User: The target is an SMI1/KNR4 family protein from Bacteroidota.

Target sequence: MCFAVYIGTNEEQEIGEFVPEKTDIYFEHLTEEELEGLRPKFSNPYLYYVGSDTGCSCGLQFDSKNYNDPNEEINKKSPKRFLEFINQQTLKENLEFYCCWEGDWNDPIEEKIEIDIRTISLDKNYFGLKERQFILFKKQEKPLANKT

Starting minibinder: NPPPLSPEEILEIIYRFLLVLYRIRKARRKYGKKARELFQRIHELVREIKRLYRQYLQQRQQGEDVEEIEQLIRQVRAELREAQEELRRLEEQQ

Structure prediction before any mutation:
Amino acid sequence: MCFAVYIGTNEEQEIGEFVPEKTDIYFEHLTEEELEGLRPKFSNPYLYYVGSDTGCSCGLQFDSKNYNDPNEEINKKSPKRFLEFINQQTLKENLEFYCCWEGDWNDPIEEKIEIDIRTISLDKNYFGLKERQFILFKKQEKPLANKT
Amino acid sequence: NPPPLSPEEILEIIYRFLLVLYRIRKARRKYGKKARELFQRIHELVREIKRLYRQYLQQRQQGEDVEEIEQLIRQVRAELREAQEELRRLEEQQ
């Protein structure tokens, strides 16, 4: 079984389906059973499952050690698109992220961390998926425009 | 000797097993440890075929012999079929 990745957003996202060769990432609505276990974990109003170009959340993973292997380029599509999505969302608001095994929706969170997505890159420190890990991707703070 | 694989045939192999992964995800079942390990293996094998497909295209574009890479792709396909069958047996036990 693949890991399942869920996000919590403050604005609705476009729902998609997995289409082989076309999909980079897609969002699905949660079932009532998923919502029962996951709703209490999130503060944001809109919850989605995040799938990838492998048809499940596991394709969101990438090992940064493989960044320079030309044969791994095809496996960068979903991680790259997911980083772009997180970056765009966190320009405006916090983004919530949770990973668990399918069916473990009622299990408690084991670890909560905060990440500034600007510190993450596919070539150095792209994150892996870890069960029962909640990540708050923090809203990006704007640089100070000017000093007095 | 099996006939050569075309790029379209290799993509069709990849497509079929991507749909297997998607079907499993859509089932939204809680699986035991053995089934979890099988899913992870299937996912890694799909990524392996995608890597081999990339190499295949490069070798073909350069006019190099692709027989060895085709055999590797067939081997990974056979491993995927075996893993899928084992998963079906585990699903029937639940």

None of these binders has been made or tested, so all structures and binding effects are predictions. How should the binder mutant L21→I/Q55→R rank against the starting template?

Expert: About level in predicted binding. On helix 1, the branched isoleucine trades leucine's contact with target T54 for neighbouring G55 and C56. On helix 2, the longer arginine rests against target N71, which glutamine only grazes. Neither adds a polar bond, and the template stays.

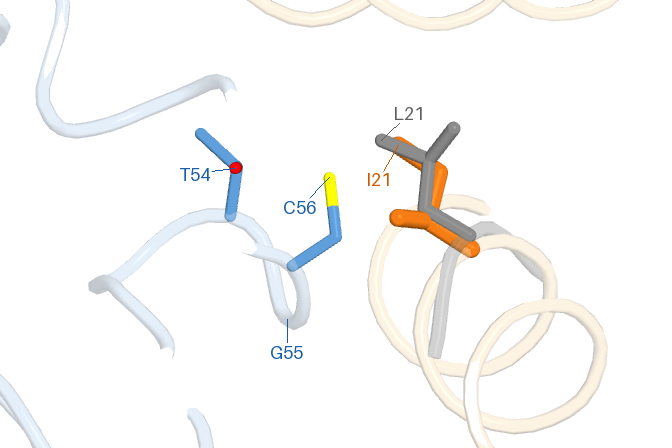
L21→I beside target T54, G55 and C56, with the old side chain gray, the new one orange and target residues blue. Here and below, any dashes link polar atoms that lie close in one sampled model; the text counts only contacts that most of the models share.

User: Up, down or flat: predicted binding after K30→Y/H43→S?

Expert: Far down, in the model. The binder's loop residue K30 forms a salt bridge with target D104 and touches G103, while tyrosine finds no lasting partner. On helix 2, H43 hydrogen-bonds to target T54 and the G59 backbone, but the short serine keeps only a contact with C58. Either loss could explain the drop.

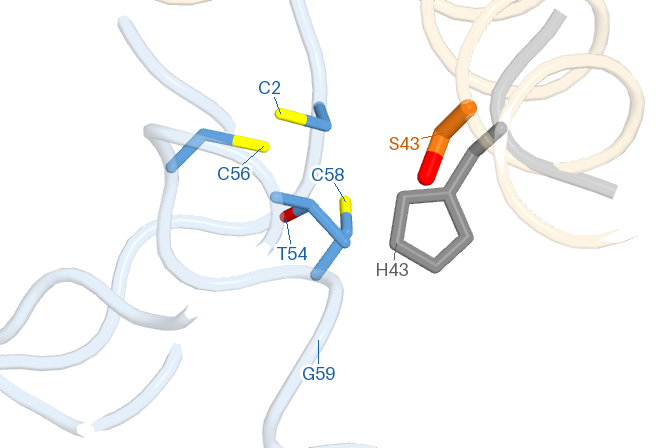
H43→S with target T54, C58 and G59.

User: For L19→P/R47→Y, what is the direction of any predicted change?

Expert: Steeply downward for computed binding. Proline gives up the contact between binder L19 and target P20, and may distort helix 1. On helix 2, R47 donates hydrogen bonds to the backbone of target G59 and Q61. Tyrosine lies against target T54 and N75 without replacing those bonds.

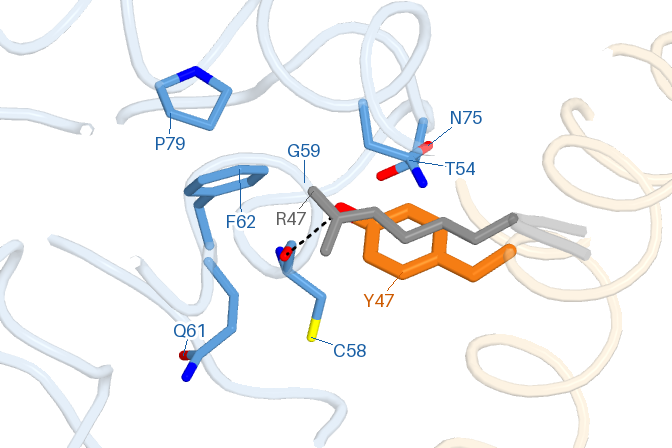
R47→Y with target T54, G59, Q61 and N75.

User: Is any binding benefit expected from R25→I/R36→H?

Expert: None. The pair is a large predicted liability, and the mutant cannot be placed reliably on the target. In the template, R25 on helix 1 pairs with target E28 and E102, while R36 on helix 2 pairs with D104 and lies against W101. Removing both positive charges plausibly leaves this acidic patch poorly matched.

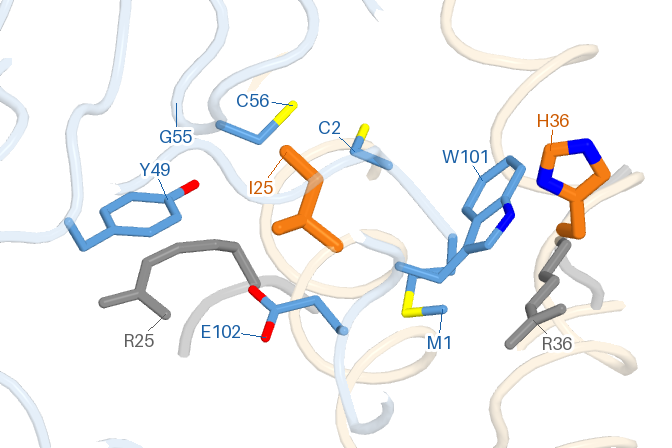
R25→I/R36→H overlaid on the template's pose, near target Y49, W101 and E102.

User: Which way does predicted affinity move with R51→Q/Q55→H?

Expert: It stays about where it is in the model. Both sit on helix 2. Glutamine gives up R51's salt bridge with target E72 but touches N71 and I74, and histidine, like Q55, only brushes N71. The bridge appears dispensable, although a new hydrogen bond from binder R47 to target N75 may compensate. The starting design remains the template.

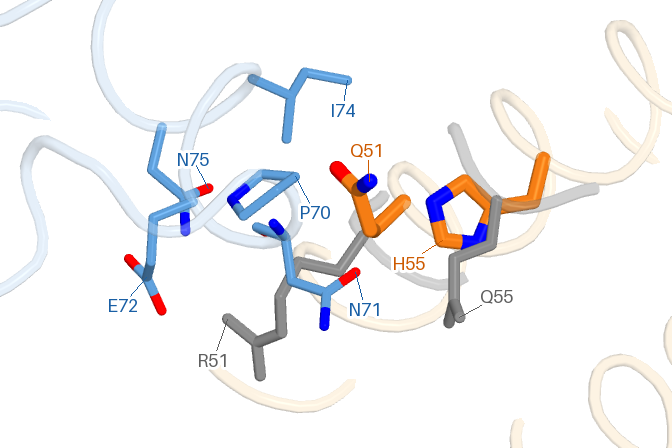
R51→Q/Q55→H with target N71, E72 and I74.

User: Where should L21→Q/K50→R rank against the template?

Expert: Above it in predicted binding. Glutamine turns a nonpolar contact with target T54 into a hydrogen bond to its backbone. On helix 2, arginine keeps lysine's contacts with target D53 and I74 and adds a salt bridge to target E21, probably through its longer reach. Binder Y15 also gains a hydrogen bond to the backbone of target P20. The credit cannot be divided between the substitutions, and both enter the template.

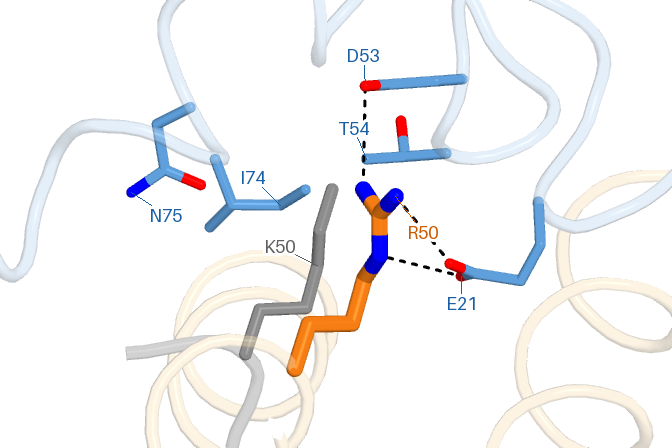
K50→R with target E21, D53 and I74.

User: Is predicted binding up, down or flat after R36→K/R54→Y?

Expert: Down, by the prediction. Lysine keeps R36's contacts with target W101 and D104, and tyrosine on helix 2 extends R54's contact with target I74 to N71 and E73. These local contacts do not explain the decline. Farther away, binder Y15 and Q21 lose their hydrogen bonds to the backbone of target P20 and T54, which may contribute.

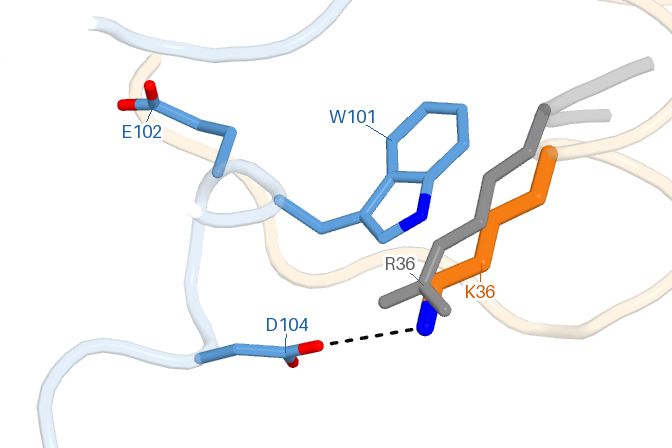
R36→K with target W101, E102 and D104.

User: In what direction, if any, does I14→V/R54→E change modelled binding?

Expert: Downward: it is predicted to weaken. The smaller valine on helix 1 loses a faint contact with target E21. Glutamate still touches target I74, but reverses the charge near an acidic stretch of the target. Repulsion is possible, though the previous mutant also declines with a neutral residue here, so the missing arginine may matter too.

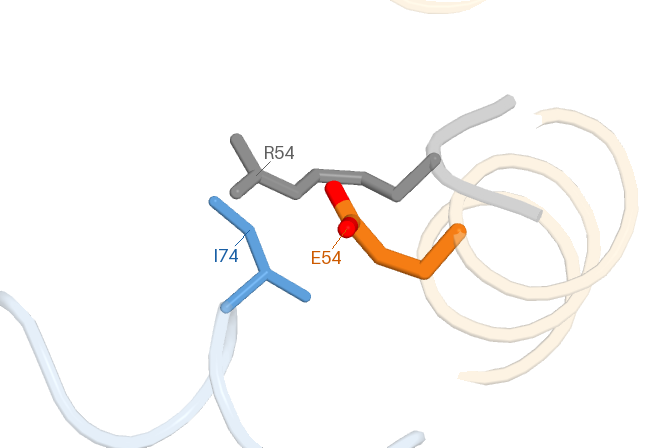
R54→E beside target I74.

User: Does R28→W/F39→H bring any predicted benefit?

Expert: No, it carries a heavy predicted cost. The binder's loop residue R28 forms salt bridges with target E28 and E34 and lies against T31, E102 and W105. Tryptophan, bulky and uncharged, holds none of these. On helix 2, histidine keeps F39's contact with target M1 but loses C2. The missing salt bridges are the likelier cause, though neither substitution is tried alone.

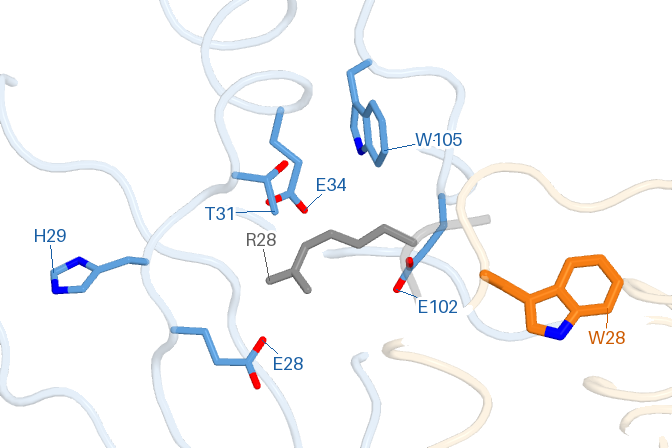
R28→W with target E28, T31, E34 and W105.

User: Which direction does computed affinity take with R36→N/H43→F?

Expert: Downward, in the model. Asparagine stays against target W101 but cannot form R36's salt bridge with D104. Phenylalanine covers target T54, C58, G59 and Q61, yet has no polar atoms in its ring to reproduce histidine's hydrogen bonds. Broader ring contact apparently does not offset the combined polar losses.

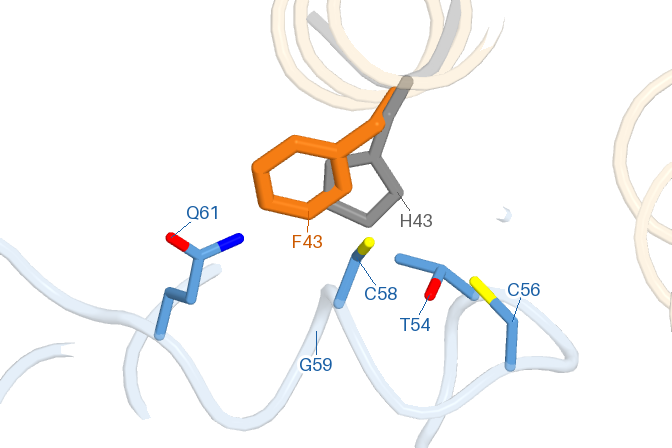
H43→F with target T54, C58, G59 and Q61.

User: How should R29→F/K30→R rank against the template?

Expert: Below it for predicted binding. Both lie in the binder's loop. Position 29 only skims target E102 with either side chain. Arginine at 30 keeps the charge and the contact with target G103, but pairs with E33 instead of D104. The particular partner may therefore matter as well as the charge, although the phenylalanine could also be responsible.

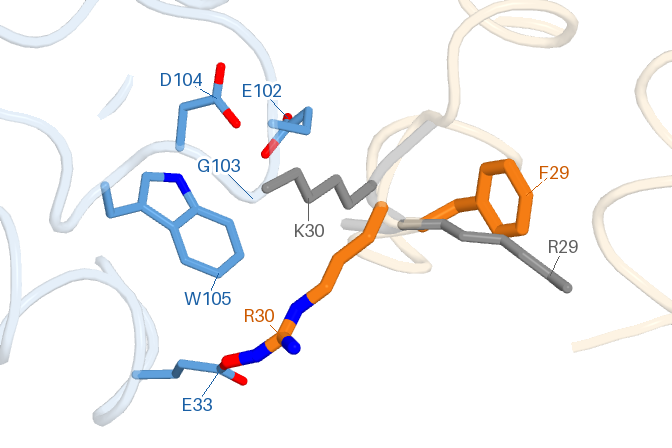
R29→F/K30→R with target E33, E102, G103 and D104.

User: Up, down or flat in the model with L18→R/R29→S?

Expert: Sharply down in predicted binding, with no dependable placement on the target. On helix 1, L18 nestles among target F18, P20 and T54, where a long, charged arginine may not fit. R29 has little direct contact to lose, which points toward position 18, but the serine also removes a positive charge near target E102.

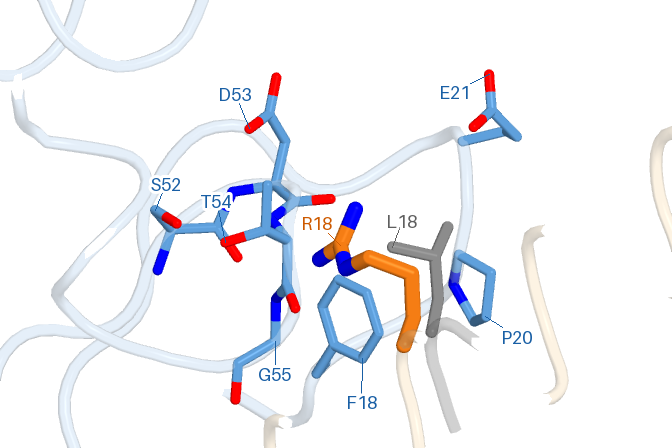
L18→R overlaid on the template's pose, near target F18, P20 and T54.

User: For R36→Y/H43→S, which way does any predicted change run?

Expert: Strongly downward for expected binding. Tyrosine exchanges R36's contacts with target W101 and D104 for a contact with E102. Serine again touches only target C58. Both mutants carrying H43→S fall far, suggesting that serine is too small here, but each also loses a salt bridge to target D104.

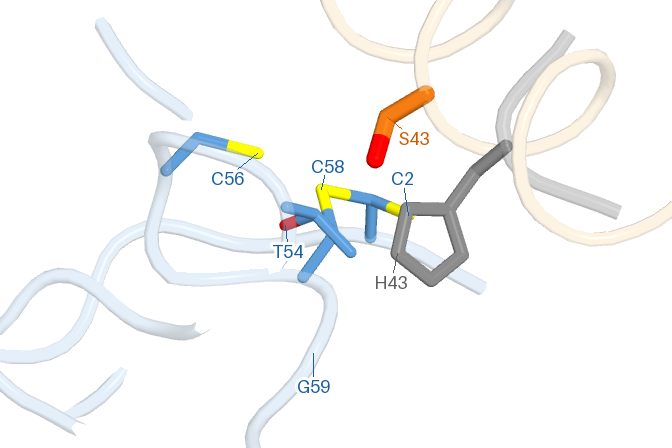
H43→S with target T54, C58 and G59.

User: Any predicted gain from Q21→E/K30→E?

Expert: None. Binding is expected to suffer greatly, and the model finds no trustworthy arrangement of the complex. Glutamate at binder position 21 lacks the amide that lets glutamine donate a hydrogen bond to the backbone of target T54. At position 30, it puts a negative charge where lysine pairs with target D104, so repulsion is a likely contributor.

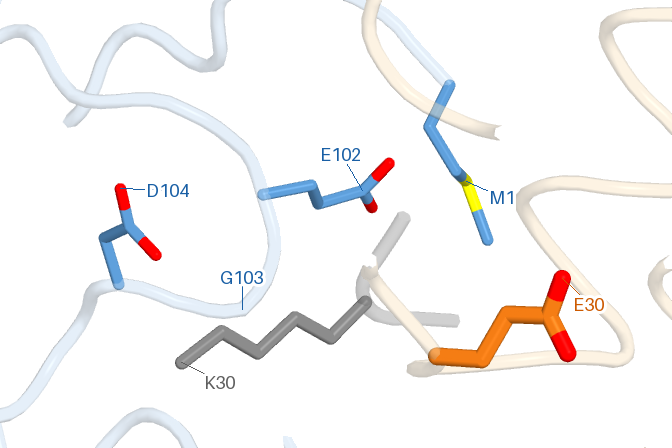
K30→E overlaid on the template's pose, near target E102, G103 and D104.

User: Where does predicted affinity go with Q40→M/R47→V?

Expert: Far downward in the model, and the binder settles in a different position. Methionine on helix 2 touches target M1, whereas Q40 only grazes F3 and W101. The short, nonpolar valine loses R47's hydrogen bonds to the backbone of target G59 and Q61, along with its N75 contact. Together with the tyrosine mutant, this suggests that R47 is an anchor.

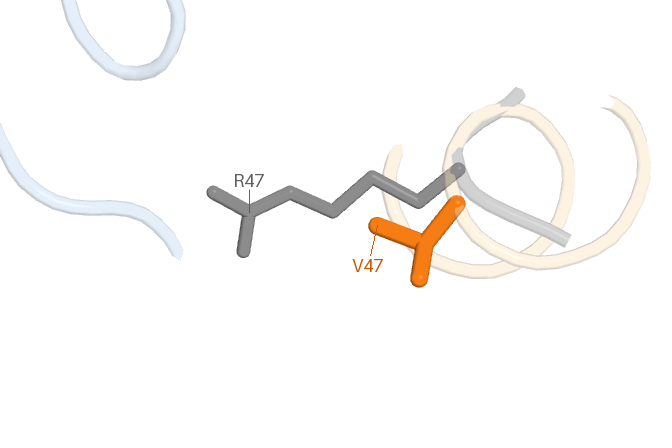
R47→V with the template binder overlaid on the mutant's pose, and no target residue near enough to be drawn.

User: How should L18→N/F39→L rank against the template?

Expert: Above it in predicted binding. Asparagine gives up target P20 but keeps F18 and T54, and adds a hydrogen bond to the backbone of D53. Unlike arginine, it is close to leucine in size, which may let it fit. L39 keeps the contact with target C2, and its backbone now hydrogen-bonds to that of M1, perhaps because the smaller side chain allows a closer approach. Binder Y15 and Q21 lose their hydrogen bonds to the target backbone, so those seem not to be essential. Neither substitution is isolated, and both are kept.

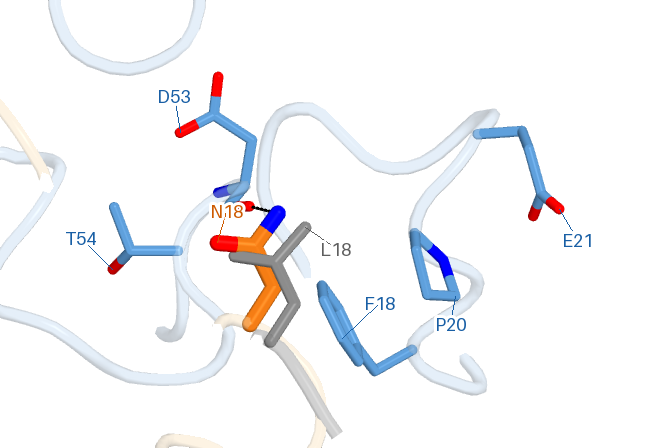
L18→N with target F18, P20, D53 and T54.

User: Which design is best overall, and what does this target want from a binder?

Expert: The best carries L18→N/L21→Q/F39→L/K50→R. It ranks above the start in predicted binding, and its interface is modelled with confidence.

Final sequence: NPPPLSPEEILEIIYRFNLVQYRIRKARRKYGKKARELLQRIHELVREIRRLYRQYLQQRQQGEDVEEIEQLIRQVRAELREAQEELRRLEEQQ

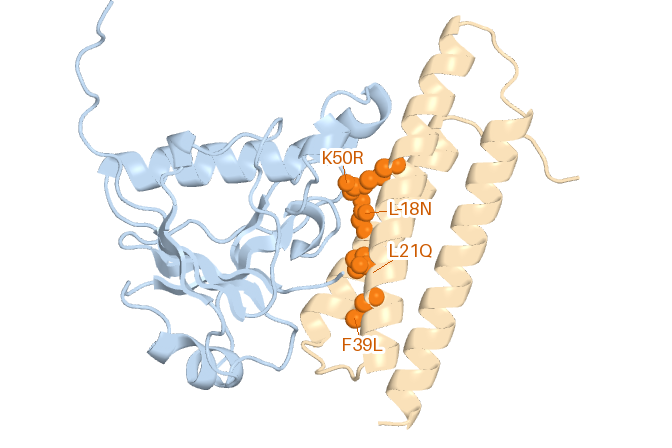
The whole final complex, with the target pale blue, the binder pale orange and the side chains that differ from the start as orange spheres.

The predictions favor positive side chains facing the target's acidic surface. Binder R25 and R28 engage target E28 and E34, with R25 also reaching E102. Binder K30 and R36 pair with target D104, and R50 with D53. Binder R47 supplies a long hydrogen-bond donor to the target backbone at Q61. Histidine is preferred at binder position 43, beside target C58, although its hydrogen bonds are absent from the final model.

Around target F18, P20 and T54, the predictions favor a compact asparagine at binder position 18 and a neutral glutamine at 21, with Y15, L19 and Y22 providing nonpolar contact. Leucine at 39 suits the target's N-terminus, while binder positions 51 and 55 appear tolerant.

Because every mutant pairs two substitutions, these individual preferences are inferences. The predictions argue against removing or reversing the key positive charges, replacing R54, shrinking H43 or R47, placing arginine at 18 or putting proline in helix 1. Even lysine and arginine should not be assumed interchangeable.